The target was the CdiI immunity protein domain-containing protein from Gimesia.

Target sequence: MSQTSEATKGDRMAAEDLIGMVDTTYEYFGALGDWHQDPDGVDAVHEVRDRMVRDLEMFEGDPSKSEVAELCREWRALRIELRGEATYPPDMFIESVCQVIEIS

Starting minibinder sequence: SIEEVLEEIEEIAEEVIEEVKKEKKEIKEEGDDDEEDEKLEILLINAHKSVDYMLEVAQKHKSKDIAKEVRKFMKKVAKIL

The two are predicted to dock like this:
């Protein structure tokens, strides 16, 4: 069995792990939204999730913590564009994703 | 104490998970759901409040253990639903 191990600095975050955090949060909010029968909220969360995944996939390697912090700032700015739309919400989804990433 | 906070978070998570399982089972067995929809709405609000609380505490304490527990909770709820 071949095994590859590269030492990396602790100030980078694996893009795959970040996408996993987005998807875990998305599955939670999507499942709750489907159950609550709020299709407009579910659609808005889906679109934000797609944007977040695309943003993370644009890194060829693992982003630094400062690059991740900048993404979280950009994602939180999306809440302004969605204001007046959802009460279940992409706003809560965005904040939850950002907090999960920031404490990791 | 982080250990006391973590125990509290695990208790909240287990309570919410059990309520989600119970409500989903009742809806599946009963079929119709105006009254069950109301119960589910309250449960979903409490689940969101619980996640917000857990994340706020995890950030305040900078605790990866609490963060892992929050992610575990979200995965379990999503799997049940």
């Amino acid at each position: 069995m071949s095994q590859t191990s590269e030492a990396t600095k602790g100030d980078r975050m694996a893009a795959e792990d970040l996408i996993g955090m987005v998807d875990t949060t998305y599955e939670y909010f999507g499942a709750l939204g489907d159950w609550h029968q709020d299709p407009d909220g579910v659609d808005a969360v889906h679109e934000v999730r797609d944007r977040m995944v695309r943003d993370l996939e644009m890194f060829e390697g693992d982003p630094s913590k400062s690059e991740v912090a900048e993404l979280c700032r950009e994602w939180r700015a999306l809440r302004i564009e969605l204001r007046g739309e959802a009460t279940y919400p992409p706003d809560m989804f965005i904040e939850s994703v950002c907090q999960v990433i920031e404490i990791s | 104490s982080i250990e006391e906070v973590l125990e509290e978070i695990e208790e909240i998570a287990e309570e919410v998970i059990e309520e989600v399982k119970k409500e989903k089972k009742e809806i599946k067995e009963e079929g119709d759901d105006d009254e069950e929809d109301e119960k589910l709405e309250i449960l979903l609000i409490n689940a969101h409040k619980s996640v917000d609380y857990m994340l706020e505490v995890a950030q305040k304490h900078k605790s990866k253990d609490i963060a892992k527990e929050v992610r575990k909770f979200m995965k379990k709820v999503a799997k049940i639903l």

All structures and binding effects here are computed predictions that would need testing in the laboratory.

The first variant combined Ala58→Ile + Gln59→Asn + Ala67→Ile in the binder's second and third helices, and predicted binding was reduced. In the starting design, Gln59 and Ala67 had rested against target Ile103, with Ala58 just grazing it. The variant could not be placed reliably on the target. Two bulky isoleucines may have crowded this corner, but their effects could not be separated from that of the shorter asparagine.

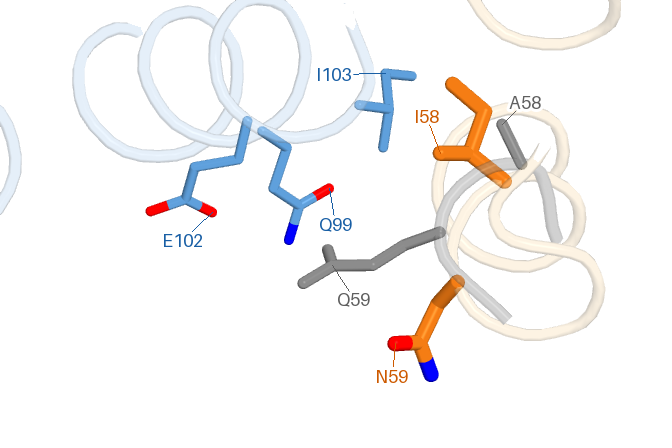
Gln59→Asn and Ala58→Ile overlaid on the earlier pose, with old side chains gray, new ones orange, and target Gln99, Glu102 and Ile103 blue. In every panel, a dashed line is a polar contact in that particular model; the description keeps to bonds found in a majority of the models.

Lys24→Arg + Ala58→His + Met74→Lys, one substitution in each helix of the starting design, also reduced predicted binding. Binder Lys24 had leaned on target Trp35, and Met74 on target Thr24, Thr25 and Tyr28. No dependable arrangement of the complex emerged. Placing a charge where methionine had nestled was a plausible cost, though it was not tested alone.

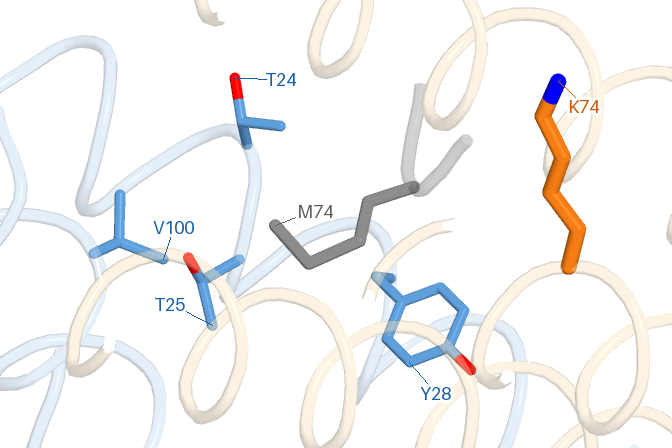
Met74→Lys overlaid on the earlier pose, beside target Thr24, Thr25, Tyr28 and Val100.

With Ala47→Thr + Val51→Gly + Arg71→Leu, predicted binding improved greatly over the starting design. In the second helix, Thr47 kept the backbone hydrogen bond to target Tyr28 and added contact with target Leu32, while Gly51 gave up most of valine's contact with that tyrosine. In the third helix, Leu71 touched target Val100, as arginine had, and also target Thr24. Binder Leu44 lost contact with target His36. A closer fit between the surfaces may have helped, but no single substitution could take the credit. All three were carried forward in the best design so far.

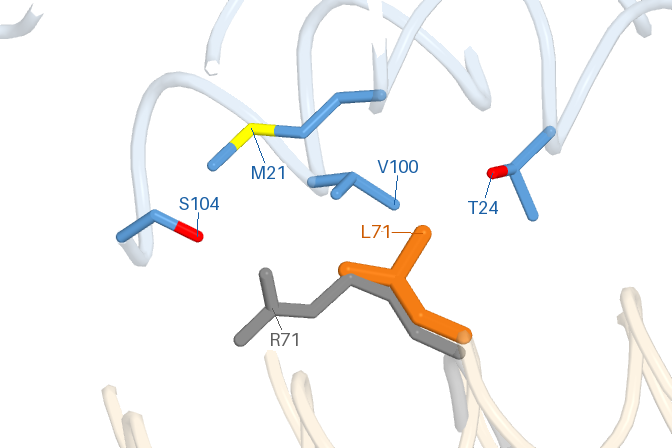
Arg71→Leu with target Met21, Thr24, Val100 and Ser104.

On that new background, Met74→Thr sharply reduced predicted binding. The methionine had stretched from the third helix to target Thr25 and Tyr28, and without it the binder's position became uncertain. Threonine is short and branches close to the backbone, so it probably could not fill the same space. It is also less comfortable in a helix.

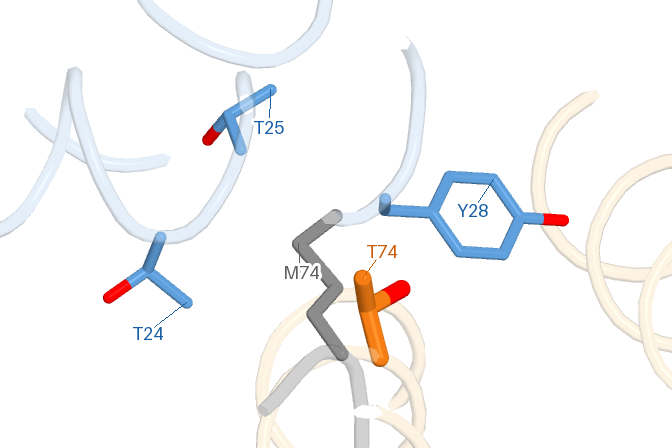
Met74→Thr beside target Thr24, Thr25 and Tyr28.

One turn farther along the third helix, Ala78→Ile reduced predicted binding. Alanine had sat against target Glu27, and isoleucine retained that contact while also reaching target Tyr28. The added contact did not explain the result. One possibility was that a small side chain let this helix settle closer to the target.

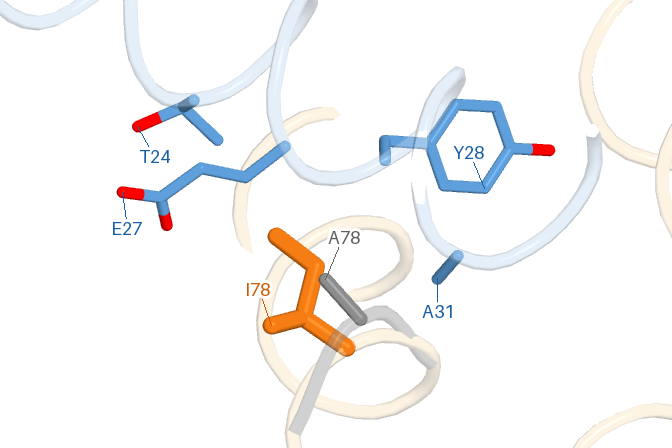
Ala78→Ile with target Thr24, Glu27, Tyr28 and Ala31.

Next came Leu44→Met + Gln59→Lys + Leu81→Phe, for which predicted binding was greatly reduced. Met44 kept target Leu32 and added Trp35, while Lys59 switched from target Ile103 to Gln99. At the binder's tail, Leu81 had lain against target Ala31 and Leu32, but phenylalanine only brushed Ala31. Binder Leu55, although unaltered, lost target Ser96, Gln99 and Val100. Together, the substitutions seemed to unsettle the packing at both ends of the interface.

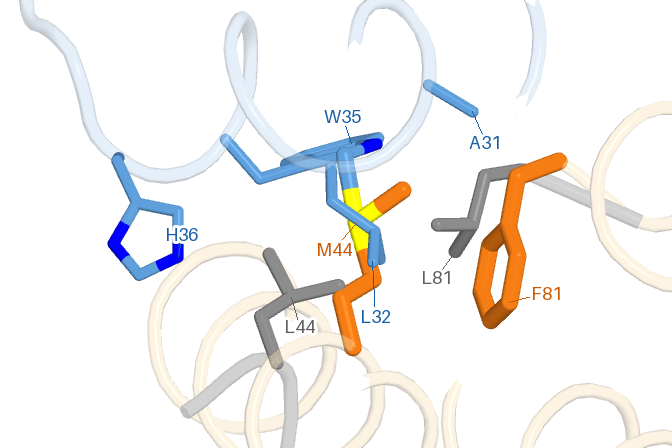
Leu44→Met and Leu81→Phe near target Ala31, Leu32, Trp35 and His36.

Leu71→Ala, in the third helix, strongly reduced predicted binding. Leucine had spanned target Thr24 and Val100, whereas the alanine variant had no well-defined placement. A lone methyl group was probably too short to bridge those residues, suggesting that this position needed reach.

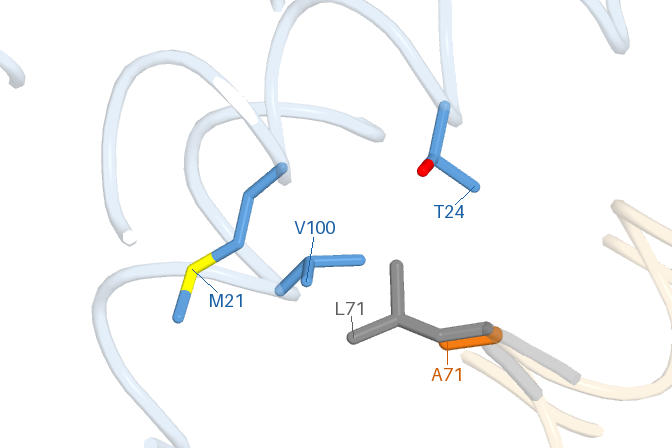
Leu71→Ala beside target Met21, Thr24 and Val100.

Predicted binding was reduced by Leu44→Phe in the second helix. Both side chains met target Leu32, so the aromatic ring brought no new partner, and farther along the helix binder Leu55 lost target Gln99. Accommodating the rigid ring may have nudged the helix out of its earlier fit.

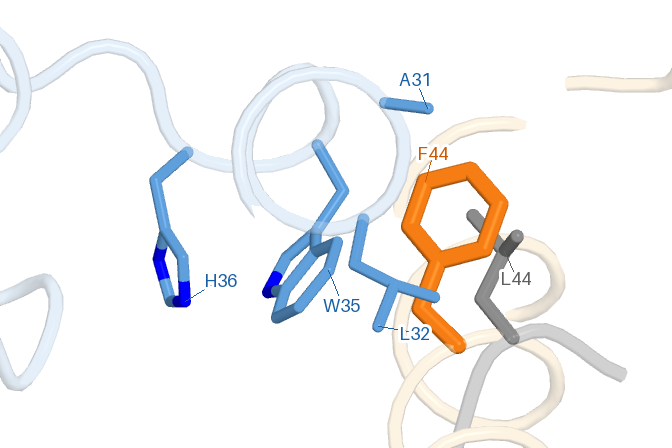
Leu44→Phe with target Ala31, Leu32, Trp35 and His36.

Lys64→Glu reversed a charge near the start of the third helix and reduced predicted binding. The binder's lysine had rested on target Ser104, close to the positive charge of target Lys65. A negative side chain might have seemed a better neighbour, but glutamate made only faint contact with target Ile103. Losing the serine contact may have outweighed any relief from charge repulsion.

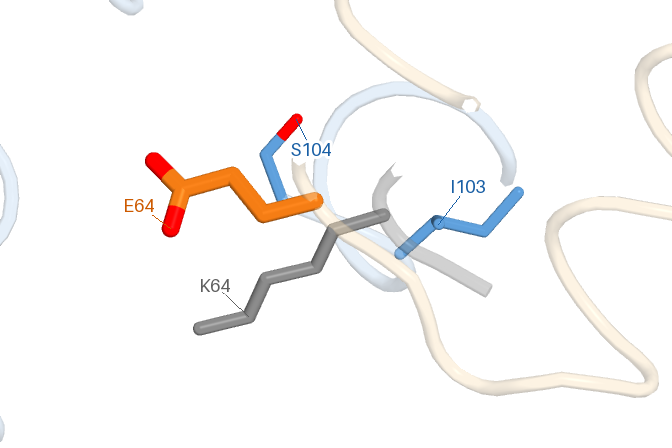
Lys64→Glu beside target Ile103 and Ser104.

Leu71→Gln, in the third helix, improved predicted binding. Glutamine preserved leucine's contacts with target Thr24 and Val100, reached target Met21 and formed a hydrogen bond to target Thr25. Binder Leu44 also regained target His36. Glutamine appeared to suit this mixed surface because its carbon stem could lie against nonpolar groups while its amide found a polar partner. Gln71 joined Thr47 and Gly51 in the best design so far.

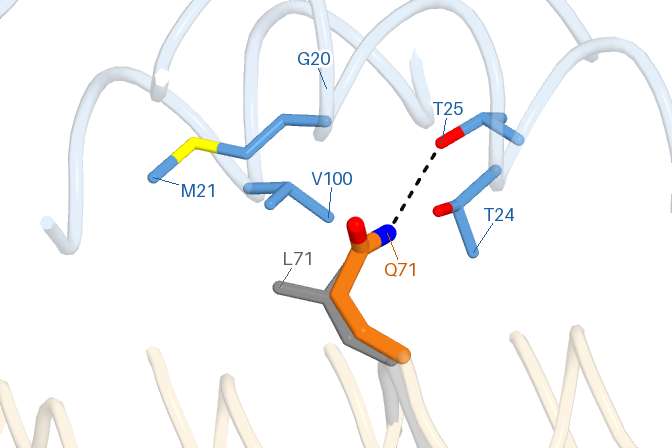
Leu71→Gln among target Gly20, Met21, Thr24, Thr25 and Val100.

Against this updated design, Lys64→Thr reduced predicted binding. Lysine's contact with target Ser104 gave way to a glancing touch on target Ile103. Because threonine is neutral, the earlier glutamate result was unlikely to reflect negative charge alone.

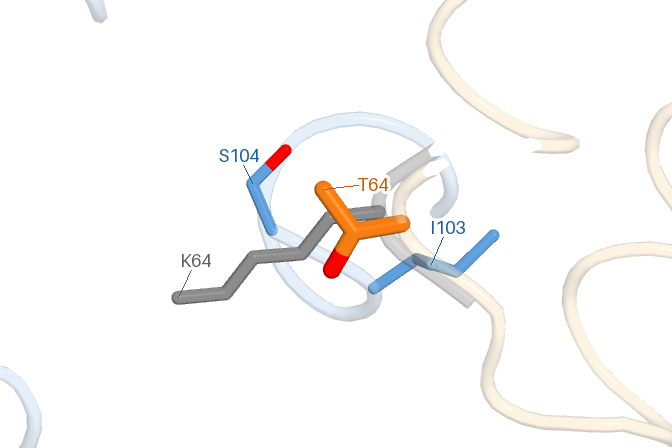
Lys64→Thr with target Ile103 and Ser104.

When Lys64→Asn was tried, predicted binding was again reduced. Asparagine scarcely reached target Ser104, while binder His48 lost packing against target Tyr88 and binder Leu55 lost target Val100. All three replacements at position 64 were shorter than lysine and weakened or removed the serine contact, pointing to length as a likely requirement.

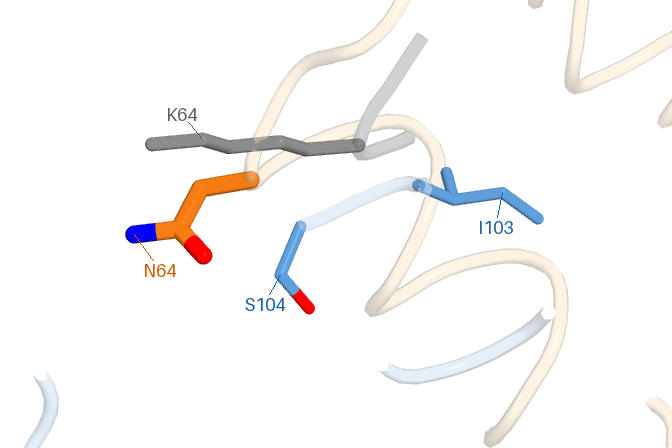
Lys64→Asn near target Ile103 and Ser104.

Toward the end of the second helix, Gln59→Phe greatly reduced predicted binding. Glutamine had lain against target Ile103, seemingly a reasonable partner for a hydrophobic ring, yet the variant yielded no trustworthy model of the complex. The ring may have been too bulky, or poorly suited to an edge where glutamine could turn its polar tip toward water.

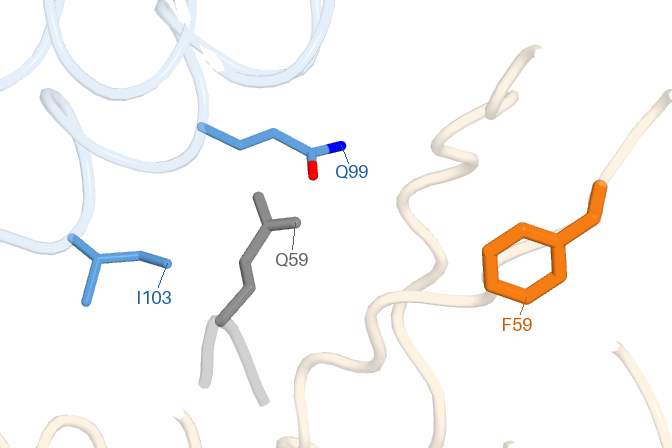
Gln59→Phe overlaid on the earlier pose, with target Gln99 and Ile103.

Leu44→Lys left predicted binding essentially unchanged. In the best design so far, this second-helix leucine touched target Leu32, Trp35 and His36, of which lysine kept only Leu32. Binder Leu40 and Leu81 lost target Trp35 and Ala31, respectively, and Thr47 lost its backbone hydrogen bond to target Tyr28, while binder Val77 gained target Leu32. These changes did not readily explain a neutral result, though lysine's flexible carbon chain may have partly stood in for leucine. Leu44 was retained.

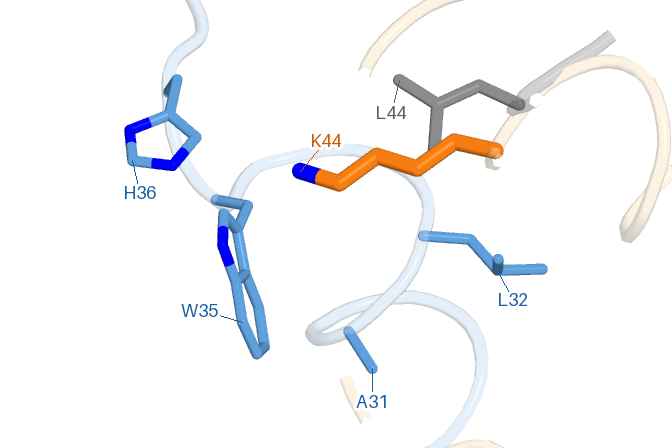
Leu44→Lys beside target Ala31, Leu32, Trp35 and His36.

In the first helix, Ile27→Val made no appreciable difference to predicted binding. Isoleucine had only skimmed target Trp35, and the smaller valine made no consistent contact with the target. There was probably little to lose, and the substitution was not carried forward.

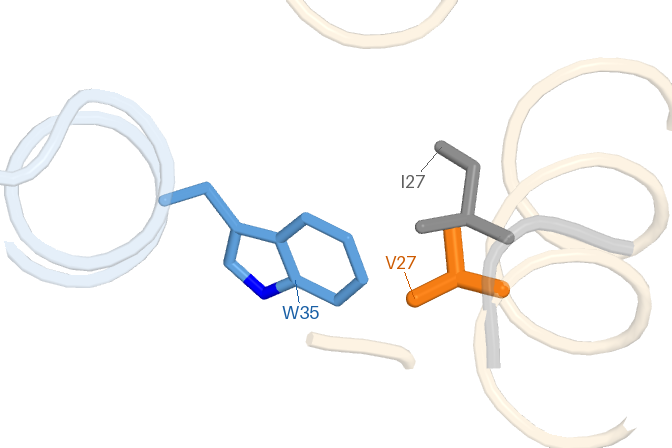
Ile27→Val near target Trp35.

Predicted binding also stayed about the same with Lys24→Met, a turn earlier in that helix. Lysine had rested against target Trp35, whereas methionine found no lasting partner. Together with the valine result, this suggested that the first helix's contacts with the tryptophan contributed little. Lys24 stayed.

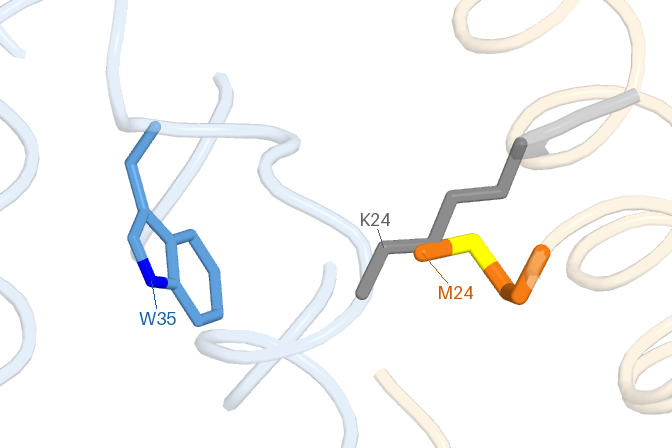
Lys24→Met beside target Trp35.

His48→Leu, in the middle of the second helix, improved predicted binding. Histidine had contacted target Phe29, Leu32, Tyr88 and Met92, with a hydrogen bond to Tyr88. Leucine gave up Tyr88 entirely, kept the others and added target Tyr28. In such aromatic and hydrophobic surroundings, a well-fitting nonpolar side chain was apparently worth more than the hydrogen bond, perhaps because burying histidine means stripping water from its polar ring. The substitution was kept.

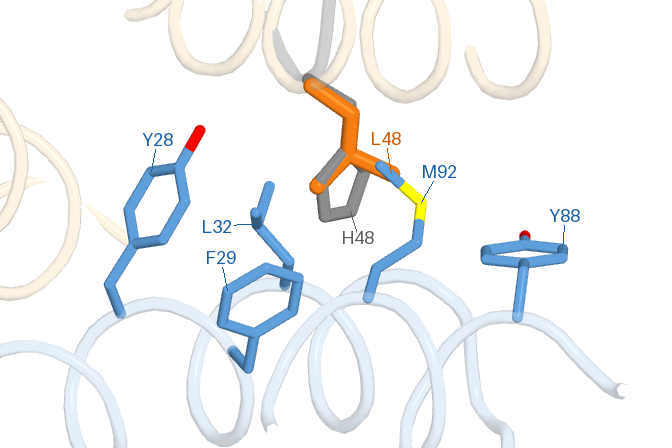
His48→Leu among target Tyr28, Phe29, Leu32, Tyr88 and Met92.

The best design overall carried Ala47→Thr + His48→Leu + Val51→Gly + Arg71→Gln. Its predicted binding was greatly improved over the start, and its interface was modelled with confidence.

Final minibinder sequence: SIEEVLEEIEEIAEEVIEEVKKEKKEIKEEGDDDEEDEKLEILLINTLKSGDYMLEVAQKHKSKDIAKEVQKFMKKVAKIL

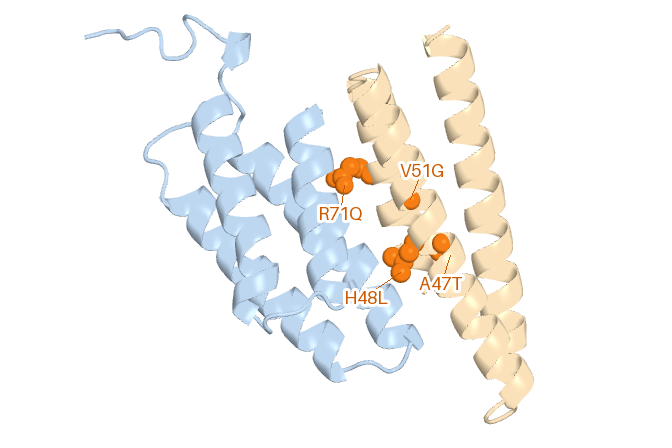
The final complex, with the target pale blue, the binder pale orange and side chains that differ from the start shown as orange spheres.

For this target, the predictions favored a binder whose second and third helices covered the hydrophobic surface around target Tyr28, Phe29 and Leu32 and extended to Val100 and Ile103. On the binder, that meant a nonpolar leucine at 48, a long, flexible methionine at 74, and a glutamine at 71 able both to span target Thr24 and Val100 and to hydrogen-bond with Thr25. Binder Thr47 and Gly51 were supported only as part of a combination. Around this centre, the predictions preferred a small alanine at 78, a long lysine at 64 and glutamine at 59. Binder Leu55 and Leu81 supplied further packing, though neither was tested alone.

The substitutions to avoid, according to the predictions, were shortening to alanine at 71 or threonine at 74, shorter side chains at 64, isoleucine at 78, and phenylalanine at 44 or 59. Lysine at 44, methionine at 24 and valine at 27 were tolerated without benefit. Overall, the predictions favored matching each side chain's length and polarity to its own patch of the target over simply adding hydrophobic bulk.